# Designing a minibinder against polyhydroxyalkanoic acid synthase

The target was a polyhydroxyalkanoic acid synthase from Ignavibacteriota, or possibly a single domain of that protein.

Target sequence: MSRIKKQFQTKYKADELKNWVSAELLPNPMLSQAINQAAWNGYDLFLDTKIGKGNIIIRDYLVDIDFELNFIGSMASKTIEDTLDQEFKKLESKK

Its binding site combined helices, strands and loops into a largely hydrophobic surface, interspersed with polar and charged side chains. The starting design was a minibinder of 63 residues.

Starting sequence: MSEKTILRIAFNLIVPASQFAEAMEKAKSPEEKEKIEKRFEEQVKKFRKEAEEKAEKEEKKEN

The predicted pose of the binder on its target:
């Protein structure tokens, strides 16, 4: 079983980023096919999905992704991690 | 290239990853697995391109 744990700094206050996630990401009708539950606890977004479950923790200037892939999701873990790692490298090279 | 790009990609991968994993469990031959992998890779490329375009648009407004 694979686990995705990523943490990165942002330029956004927690309120700004939570509002953006709720307005721009969660309303995607395709996500309803694979998301069983999405629930906010303050600034922690709990996601229960077909590929796993976990939290996206939003704080001022910081995001922490802690997601545990289930058996099915673990089959895709390499591609998911490689894709996210490539995007993290782009973010770091901007400096 | 923005922090929003990373989140957008992470969310957009959930559906295609579930479809990929279900299909890979059912695949019985290397040829079927390769076809499923190519489809998943195409979906990822599409979502990354879309996220990159939105990030460029957002960065331009800041400058």
């Amino acid at each position: 079983m694979s686990r995705i744990k990523k943490q990165f700094q942002t330029k956004y206050k927690a309120d700004e980023l939570k509002n953006w996630v709720s307005a721009e990401l969660l309303p995607n009708p395709m996500l309803s096919q694979a998301i069983n539950q999405a629930a906010w606890n303050g600034y922690d977004l709990f996601l229960d999905t077909k590929i796993g479950k976990g939290n996206i923790i939003i704080r001022d200037y910081l995001v922490d992704i802690d997601f545990e892939l289930n058996f099915i999701g673990s089959m895709a873990s390499k591609t998911i991690e490689d894709t996210l790692d490539q995007e993290f490298k782009k973010l770091e090279s901007k400096k | 290239m923005s922090e929003k790009t990373i989140l957008r990609i992470a969310f957009n991968l959930i559906v295609p990853a579930s479809q990929f994993a279900e299909a890979m469990e059912k695949a019985k031959s290397p040829e079927e697995k390769e076809k499923i992998e190519k489809r998943f890779e195409e979906q990822v490329k599409k979502f990354r391109k879309e996220a990159e375009e939105k990030a460029e648009k957002e960065e331009k407004k800041e400058n």

The binder's first helix ran from target Phe8 and Trp20, past Leu25 and Leu47, to Ile51 and Met75. Its second helix lay against the target helix bearing Thr83, Gln86 and Glu87.

All structures and binding effects described here were computed rather than measured. Each round made one or more changes to the best design so far, called the template, and was judged against it.

## The contact face of the first helix

Round 1 introduced E3L, K4M and L13T. With these in place, predicted binding fell. In the template, binder Glu3 lay against target Phe8, Thr10 and Leu91, binder Lys4 against target Tyr12 and Trp20, and binder Leu13 against target Ile80 and Thr83. The variant could not be placed reliably, so its contacts were unknown. Threonine is shorter and more polar than leucine and may have covered target Ile80 poorly, but no single change could be blamed.

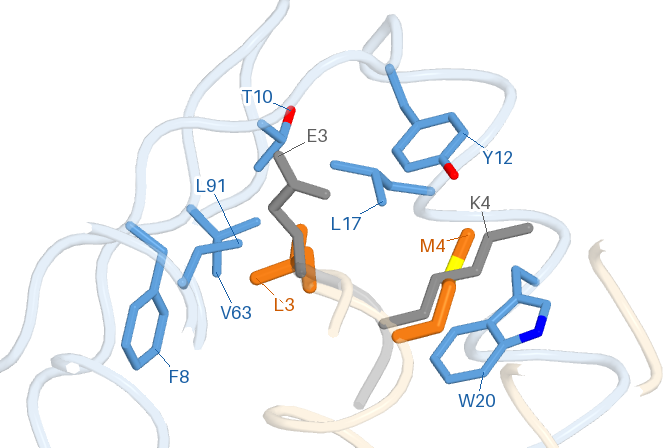
Binder changes E3L and K4M near target Phe8, Thr10, Tyr12 and Trp20, with old side chains in gray, new ones in orange and target residues in blue. Throughout, dashed lines are the polar contacts of just the one model drawn; the text follows the consensus of the predictions, so the two can differ.

Round 2 combined A10D, A17S and E25G. Predicted binding by this variant trailed far behind that of the template, and no dependable complex emerged. Binder Ala10 had grazed target Leu84, while Ala17 and Glu25 had rested on target Ile51 and Met75, respectively. Aspartate and serine would have brought polar groups into greasy surroundings, and glycine tends to destabilize a helix. Any of these could have contributed.

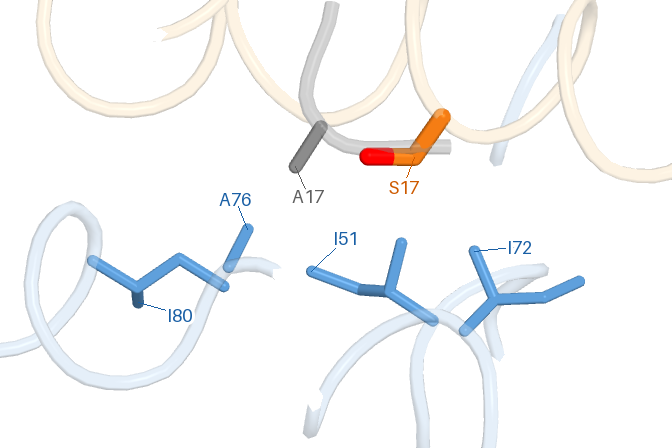
Binder change A17S among target Ile51, Ile72, Ala76 and Ile80.

Round 3 tried I6V, A17L and E59Q. Due to these changes, the modelled interaction was undermined. Binder Val6 kept the same target partners as isoleucine: Phe8, Glu87, Phe88 and Leu91. Binder Leu17 reached target Ile80 as well as Ile51, and binder Gln59 brushed target Lys94, where glutamate had made no lasting contact. Packing also broadened around binder Phe11 and Ile14, so the contacts did not explain the decline.

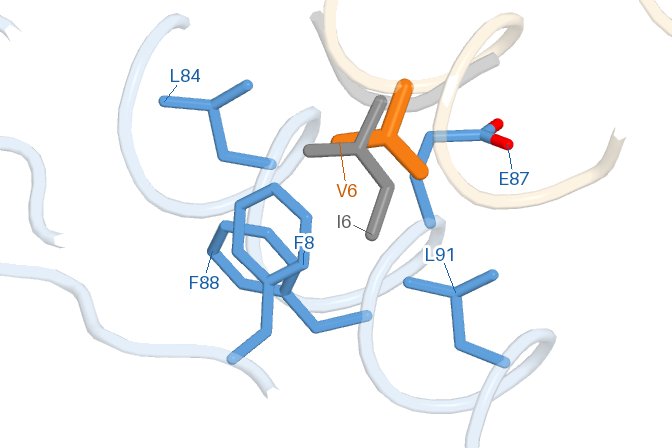
Binder change I6V beside target Phe8, Glu87, Phe88 and Leu91.

Round 4 brought E3R, I9F and A17E. After these changes, the binder was predicted to hold the target far more loosely than the template did. Its position was too uncertain to assign contacts. The changes reversed a charge beside target Phe8 and Leu91, put an aromatic ring where binder Ile9 had met target Glu87, and added a carboxylate where binder Ala17 had met target Ile51. Stripping water from a charge is costly, which made the last a plausible, though unproven, cause.

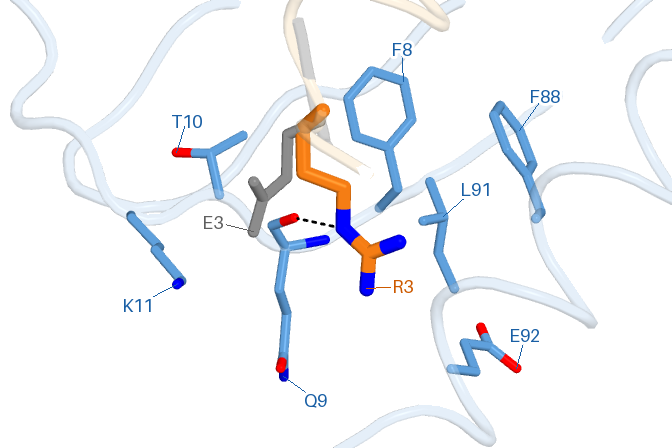
Binder change E3R near target Phe8, Thr10, Leu91 and Glu92.

Round 5 tested F11M, L13K and F47W, for which the model expected binding to fall sharply. Binder Phe11 had nestled among target Leu25, Leu26, Leu45, Leu47 and Ile56, an aliphatic cluster well suited to a large nonpolar ring. Methionine may have filled it less well, while lysine placed a charge where binder Leu13 had covered target Ile80. Binder Phe47 had no persistent target contact. Without a trustworthy structure of the variant complex, these remained conjectures.

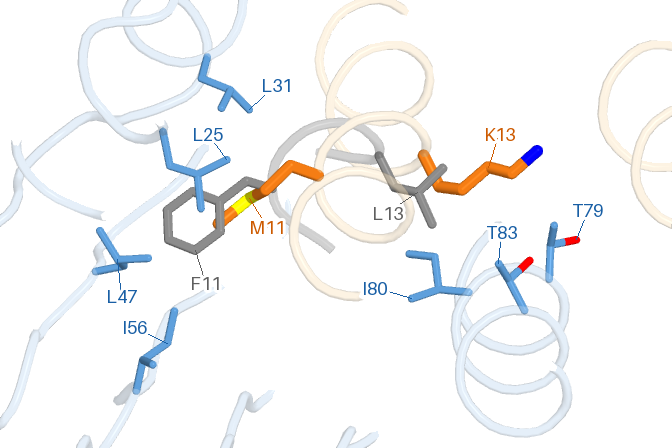
Binder changes F11M and L13K with target Leu25, Leu47, Ile56, Ile80 and Thr83.

Round 6 made K4R, F20P and E25I. One would expect this variant to bind more weakly than the template. Again, the prediction gave no reliable arrangement. Arginine preserved the charge beside target Tyr12 and Trp20, and isoleucine replaced a glutamate next to target Met75. Proline seemed the likeliest liability: it removed the ring that had lain on target Met75 and Ala76, and it cannot donate a helical backbone hydrogen bond.

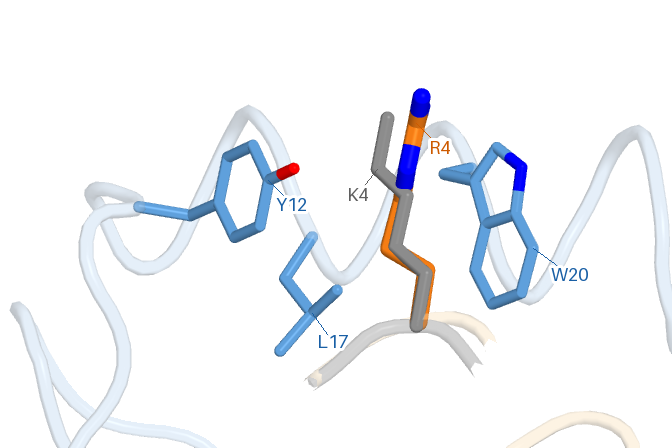
Binder change K4R beside target Tyr12, Leu17 and Trp20.

## The second helix and the patch around target Ile51

Round 7 introduced M1W, V44S and R48N. With these in place, computed binding fell. Binder Arg48 had formed a hydrogen bond to target Gln86 and a salt bridge to target Glu87; the shorter asparagine kept only the packing on target Thr83. Binder Ser44 gave up valine's contact with that threonine and only skimmed target Thr79, while binder Trp1 met target Lys94 as methionine had. A weaker grip by the second helix was a reasonable reading.

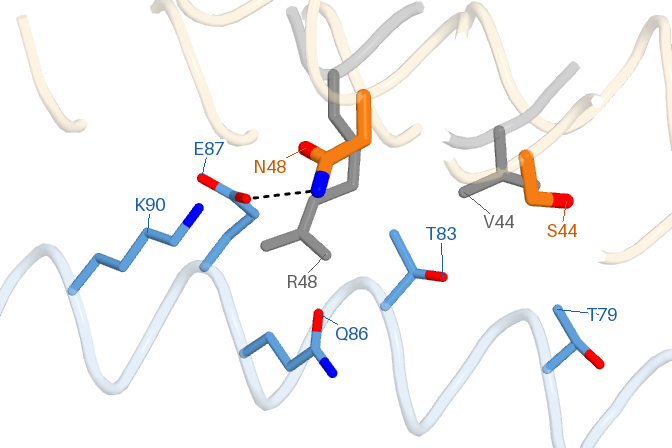
Binder changes R48N and V44S opposite target Thr79, Thr83, Gln86 and Glu87.

Round 8 combined A21V, E37F and R48Q. Predicted binding by this variant surpassed that of the template, and all three changes were carried forward. Binder Val21 lay against target Ile51 and Ile72, whereas alanine had met Ile72 and Met75. Binder Phe37 lightly touched target Met75 and Thr79, where glutamate had made no steady contact.

Binder Gln48 gave up arginine's salt bridge but formed hydrogen bonds to target Gln86 and Glu87, and no longer set a positive charge near target Lys90. Glutamine may thus have offered neutrality along with the reach that asparagine lacked. Elsewhere, binder Phe11 gained contact with target Val21 and Leu31. This round alone could not apportion the credit.

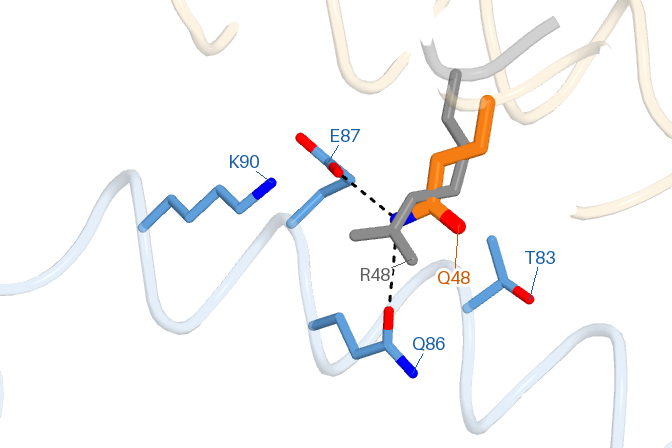
Binder change R48Q with target Thr83, Gln86, Glu87 and Lys90.

Round 9 made E52R alone, which left the modelled interaction essentially undisturbed. Binder Glu52 had formed a salt bridge with target Lys90 while lying near the like charge of target Glu87. Arginine inverted this arrangement, pairing with the glutamate and approaching the lysine. Either charge apparently met both attraction and repulsion, and the template kept Glu52.

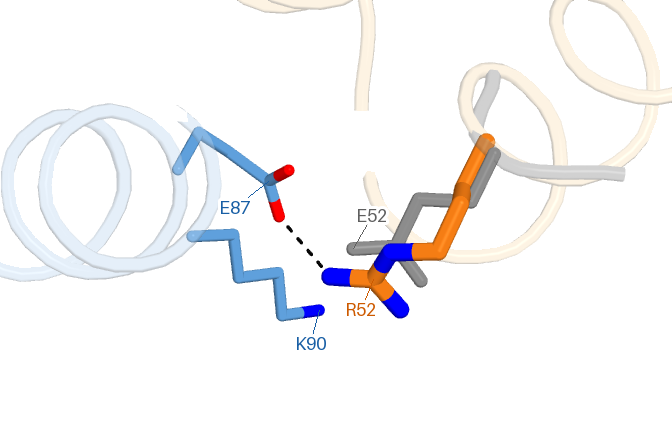
Binder change E52R beside target Glu87 and Lys90.

Round 10 tested A17M. After this change, the binder was expected to hold the target more loosely than the template did. Methionine retained alanine's contact with target Ile51 and extended to target Leu69 and Ile80, but binder Glu22 lost its packing on target Lys50. The extra bulk may have shifted the helix. Serine, leucine and glutamate here had also appeared in poorer variants, consistent with a preference for a small nonpolar residue, although only methionine was tested alone.

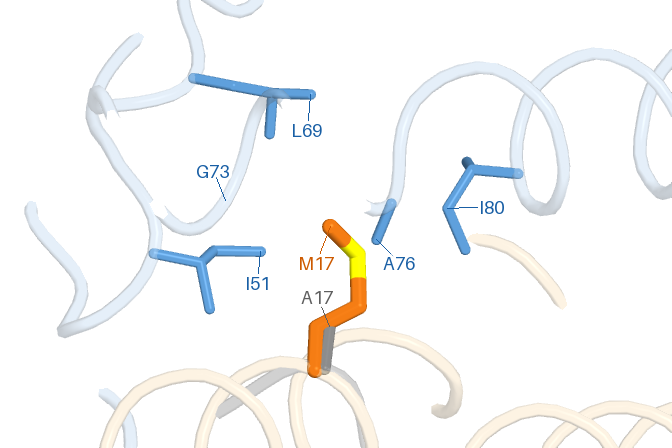
Binder change A17M among target Ile51, Leu69, Ala76 and Ile80.

Round 11 tried Q48E, for which the model expected binding to fall. Binder Glu48 still touched target Thr83, but lost glutamine's hydrogen bonds to target Gln86 and Glu87 and pressed a negative charge against the latter. Glutamate and glutamine are nearly the same shape, so the result pointed to chemistry: an amide can donate a hydrogen bond to a carboxylate, whereas another carboxylate repels it.

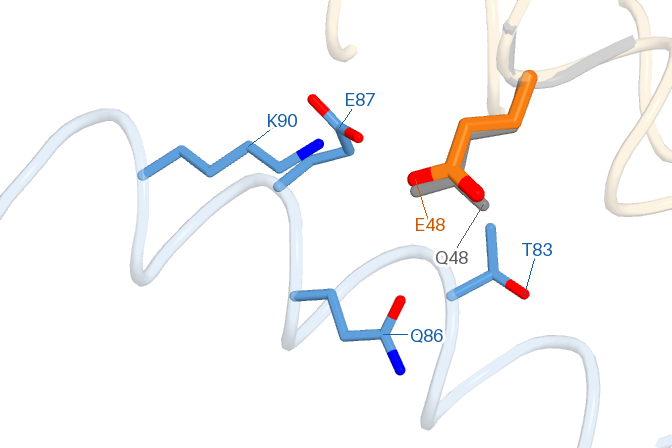
Binder change Q48E facing target Thr83, Gln86, Glu87 and Lys90.

## The amino terminus and the length of the first helix

Round 12 made M1S. One would expect this variant to bind more tightly than the template, and it became the new template. Both methionine and serine at binder position 1 made only glancing contact with target Lys11 and Tyr12, so the contacts did not account for the gain. Serine often caps the start of a helix, but that role was not established here.

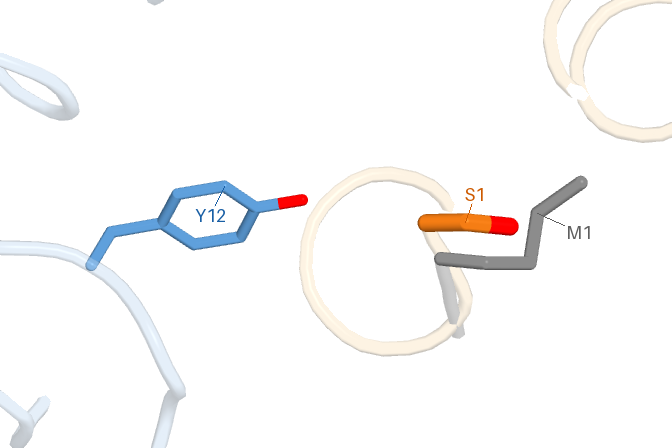
Binder change M1S near target Tyr12.

Round 13 introduced A10E. With it in place, predicted binding fell steeply. Binder Ala10 had only just reached target Ile65 and Leu84. Glutamate also brushed target Ile56 and Phe67, none of these side chains offering a partner for its charge. Farther along the helix, binder Ser18, Val21 and Glu22 lost their packing on target Ala34, Ile51 and Lys50, respectively. A carboxylate in a hydrophobic recess was the probable cost, which also fitted the A10D variant. A residue with little contact can still be hard to replace.

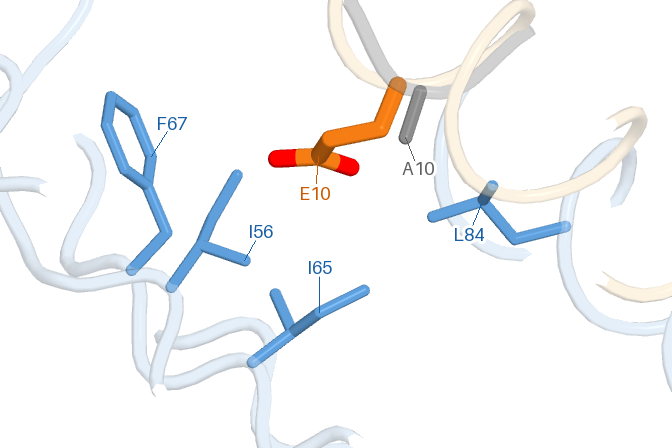
Binder change A10E among target Ile56, Ile65, Phe67 and Leu84.

Round 14 combined I6V, A10G and I14Q. Computed binding by this variant trailed that of the template. Binder Val6 this time fell short of target Leu91, and binder Gly10 lost alanine's faint contact with target Ile65. Binder Gln14 formed a hydrogen bond to target Thr49 and touched target Ile51, but surrendered isoleucine's contact with target Leu31. The new bond may have been too little to offset reduced hydrophobic packing and a more flexible helix.

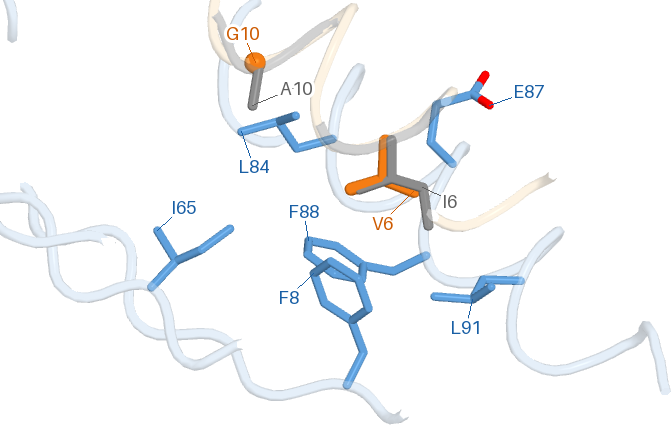
Binder changes I6V and A10G with target Phe8, Ile65, Leu84, Phe88 and Leu91.

Round 15 tried K4L, I6M and E52R. Due to this combination, the predicted interaction was weakened. Binder Leu4 kept lysine's contacts with target Tyr12 and Trp20, binder Met6 added target Leu84 to isoleucine's partners, and binder Arg52 swapped charge partners as before. Nearby, binder Glu3 lost target Leu91, while binder Ser2 gained a hydrogen bond to target Lys94. Since E52R alone had made little difference, suspicion fell on the other changes, but the contacts supplied no clear cause.

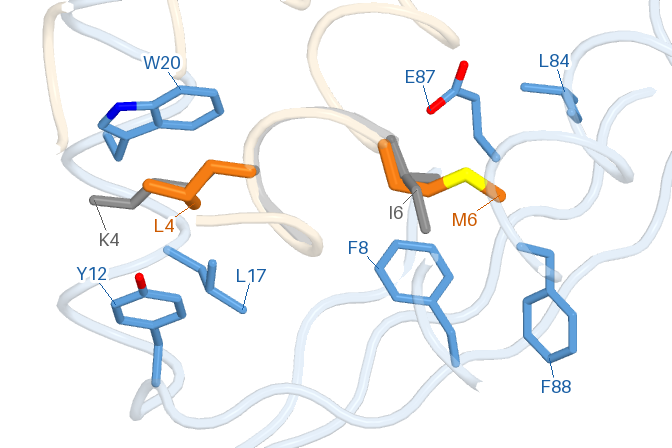
Binder changes I6M and K4L near target Phe8, Tyr12, Trp20, Leu84 and Phe88.

Round 16 brought E3N, S18F and F20I. After these changes, the modelled binder held the target far more loosely than the template did. Binder Asn3 formed hydrogen bonds to the backbone of target Gln9 and Lys11 but no longer reached target Phe8 or Leu91. Binder Phe18 met target Ala34 and Lys50, just as serine had. Binder Ile20 made no sustained contact where phenylalanine had covered target Met75 and Ala76, and neighbouring binder Val21, Glu22 and Met24 also lost packing. Loosening at this end of the helix plausibly contributed.

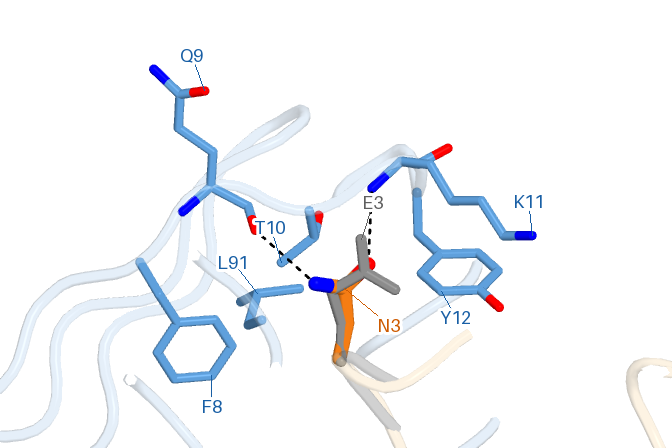
Binder change E3N beside target Phe8, Gln9, Thr10, Lys11 and Tyr12.

Round 17 made V21A, restoring the original residue. For this change, the model expected binding to fall. Alanine kept the contact with target Ile72 but lost target Ile51, and binder Ser18, Glu22 and Met24 lost packing as well. This reversal isolated one change from round 8 and supported a contribution from valine, whose branched side chain probably steadied the helix by spanning the target isoleucines.

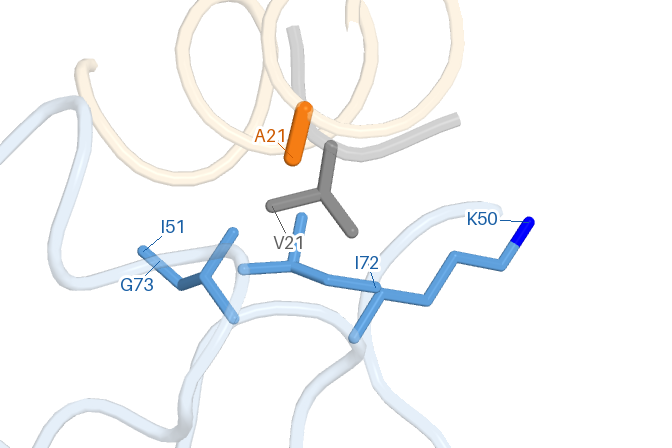
Binder change V21A with target Lys50, Ile51, Ile72 and Gly73.

## The whole interface

The best design was the template from round 12, carrying M1S, A21V, E37F and R48Q. It was predicted to bind far better than the starting design, and its interface was modelled with confidence.

Final sequence: SSEKTILRIAFNLIVPASQFVEAMEKAKSPEEKEKIFKRFEEQVKKFQKEAEEKAEKEEKKEN

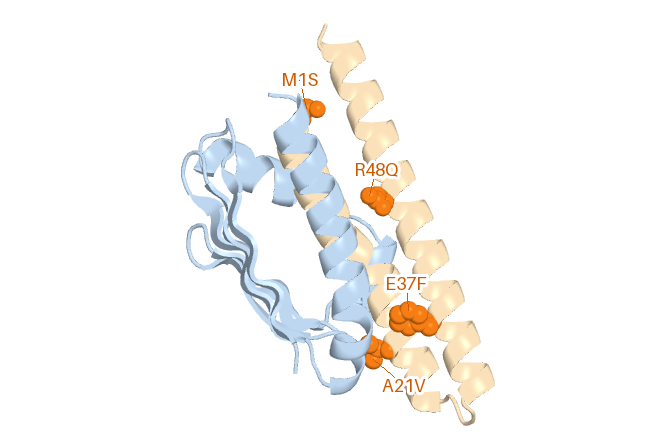
The whole final complex, with the target in pale blue, the binder in pale orange and side chains that differ from the start as orange spheres.

The predictions favored a first helix with a hydrophobic face closely matched to the target. Binder Ile6 and Leu7 lay by target Phe8, binder Phe11 occupied the leucine-rich cluster, and binder Leu13, Ile14, Val15 and Phe20 continued the strip toward target Met75. Support for these came from contacts or combined changes. Single changes gave firmer evidence for alanine at binder positions 10 and 17, valine at 21 and serine at 1.

On the second helix, the favored design kept binder Phe40 and Val44 against target Thr79 and its neighbours, with a neutral glutamine at binder position 48 to bond with target Gln86 and Glu87. Binder position 52 accepted either charge, and the separate value of binder Phe37 remained unknown.

The predictions argued against negative charge at binder positions 10 and 48, added bulk at 17 and a smaller side chain at 21. Less directly, they also argued against polar residues at binder positions 13 and 14 and against giving up the aromatic rings at 11 and 20.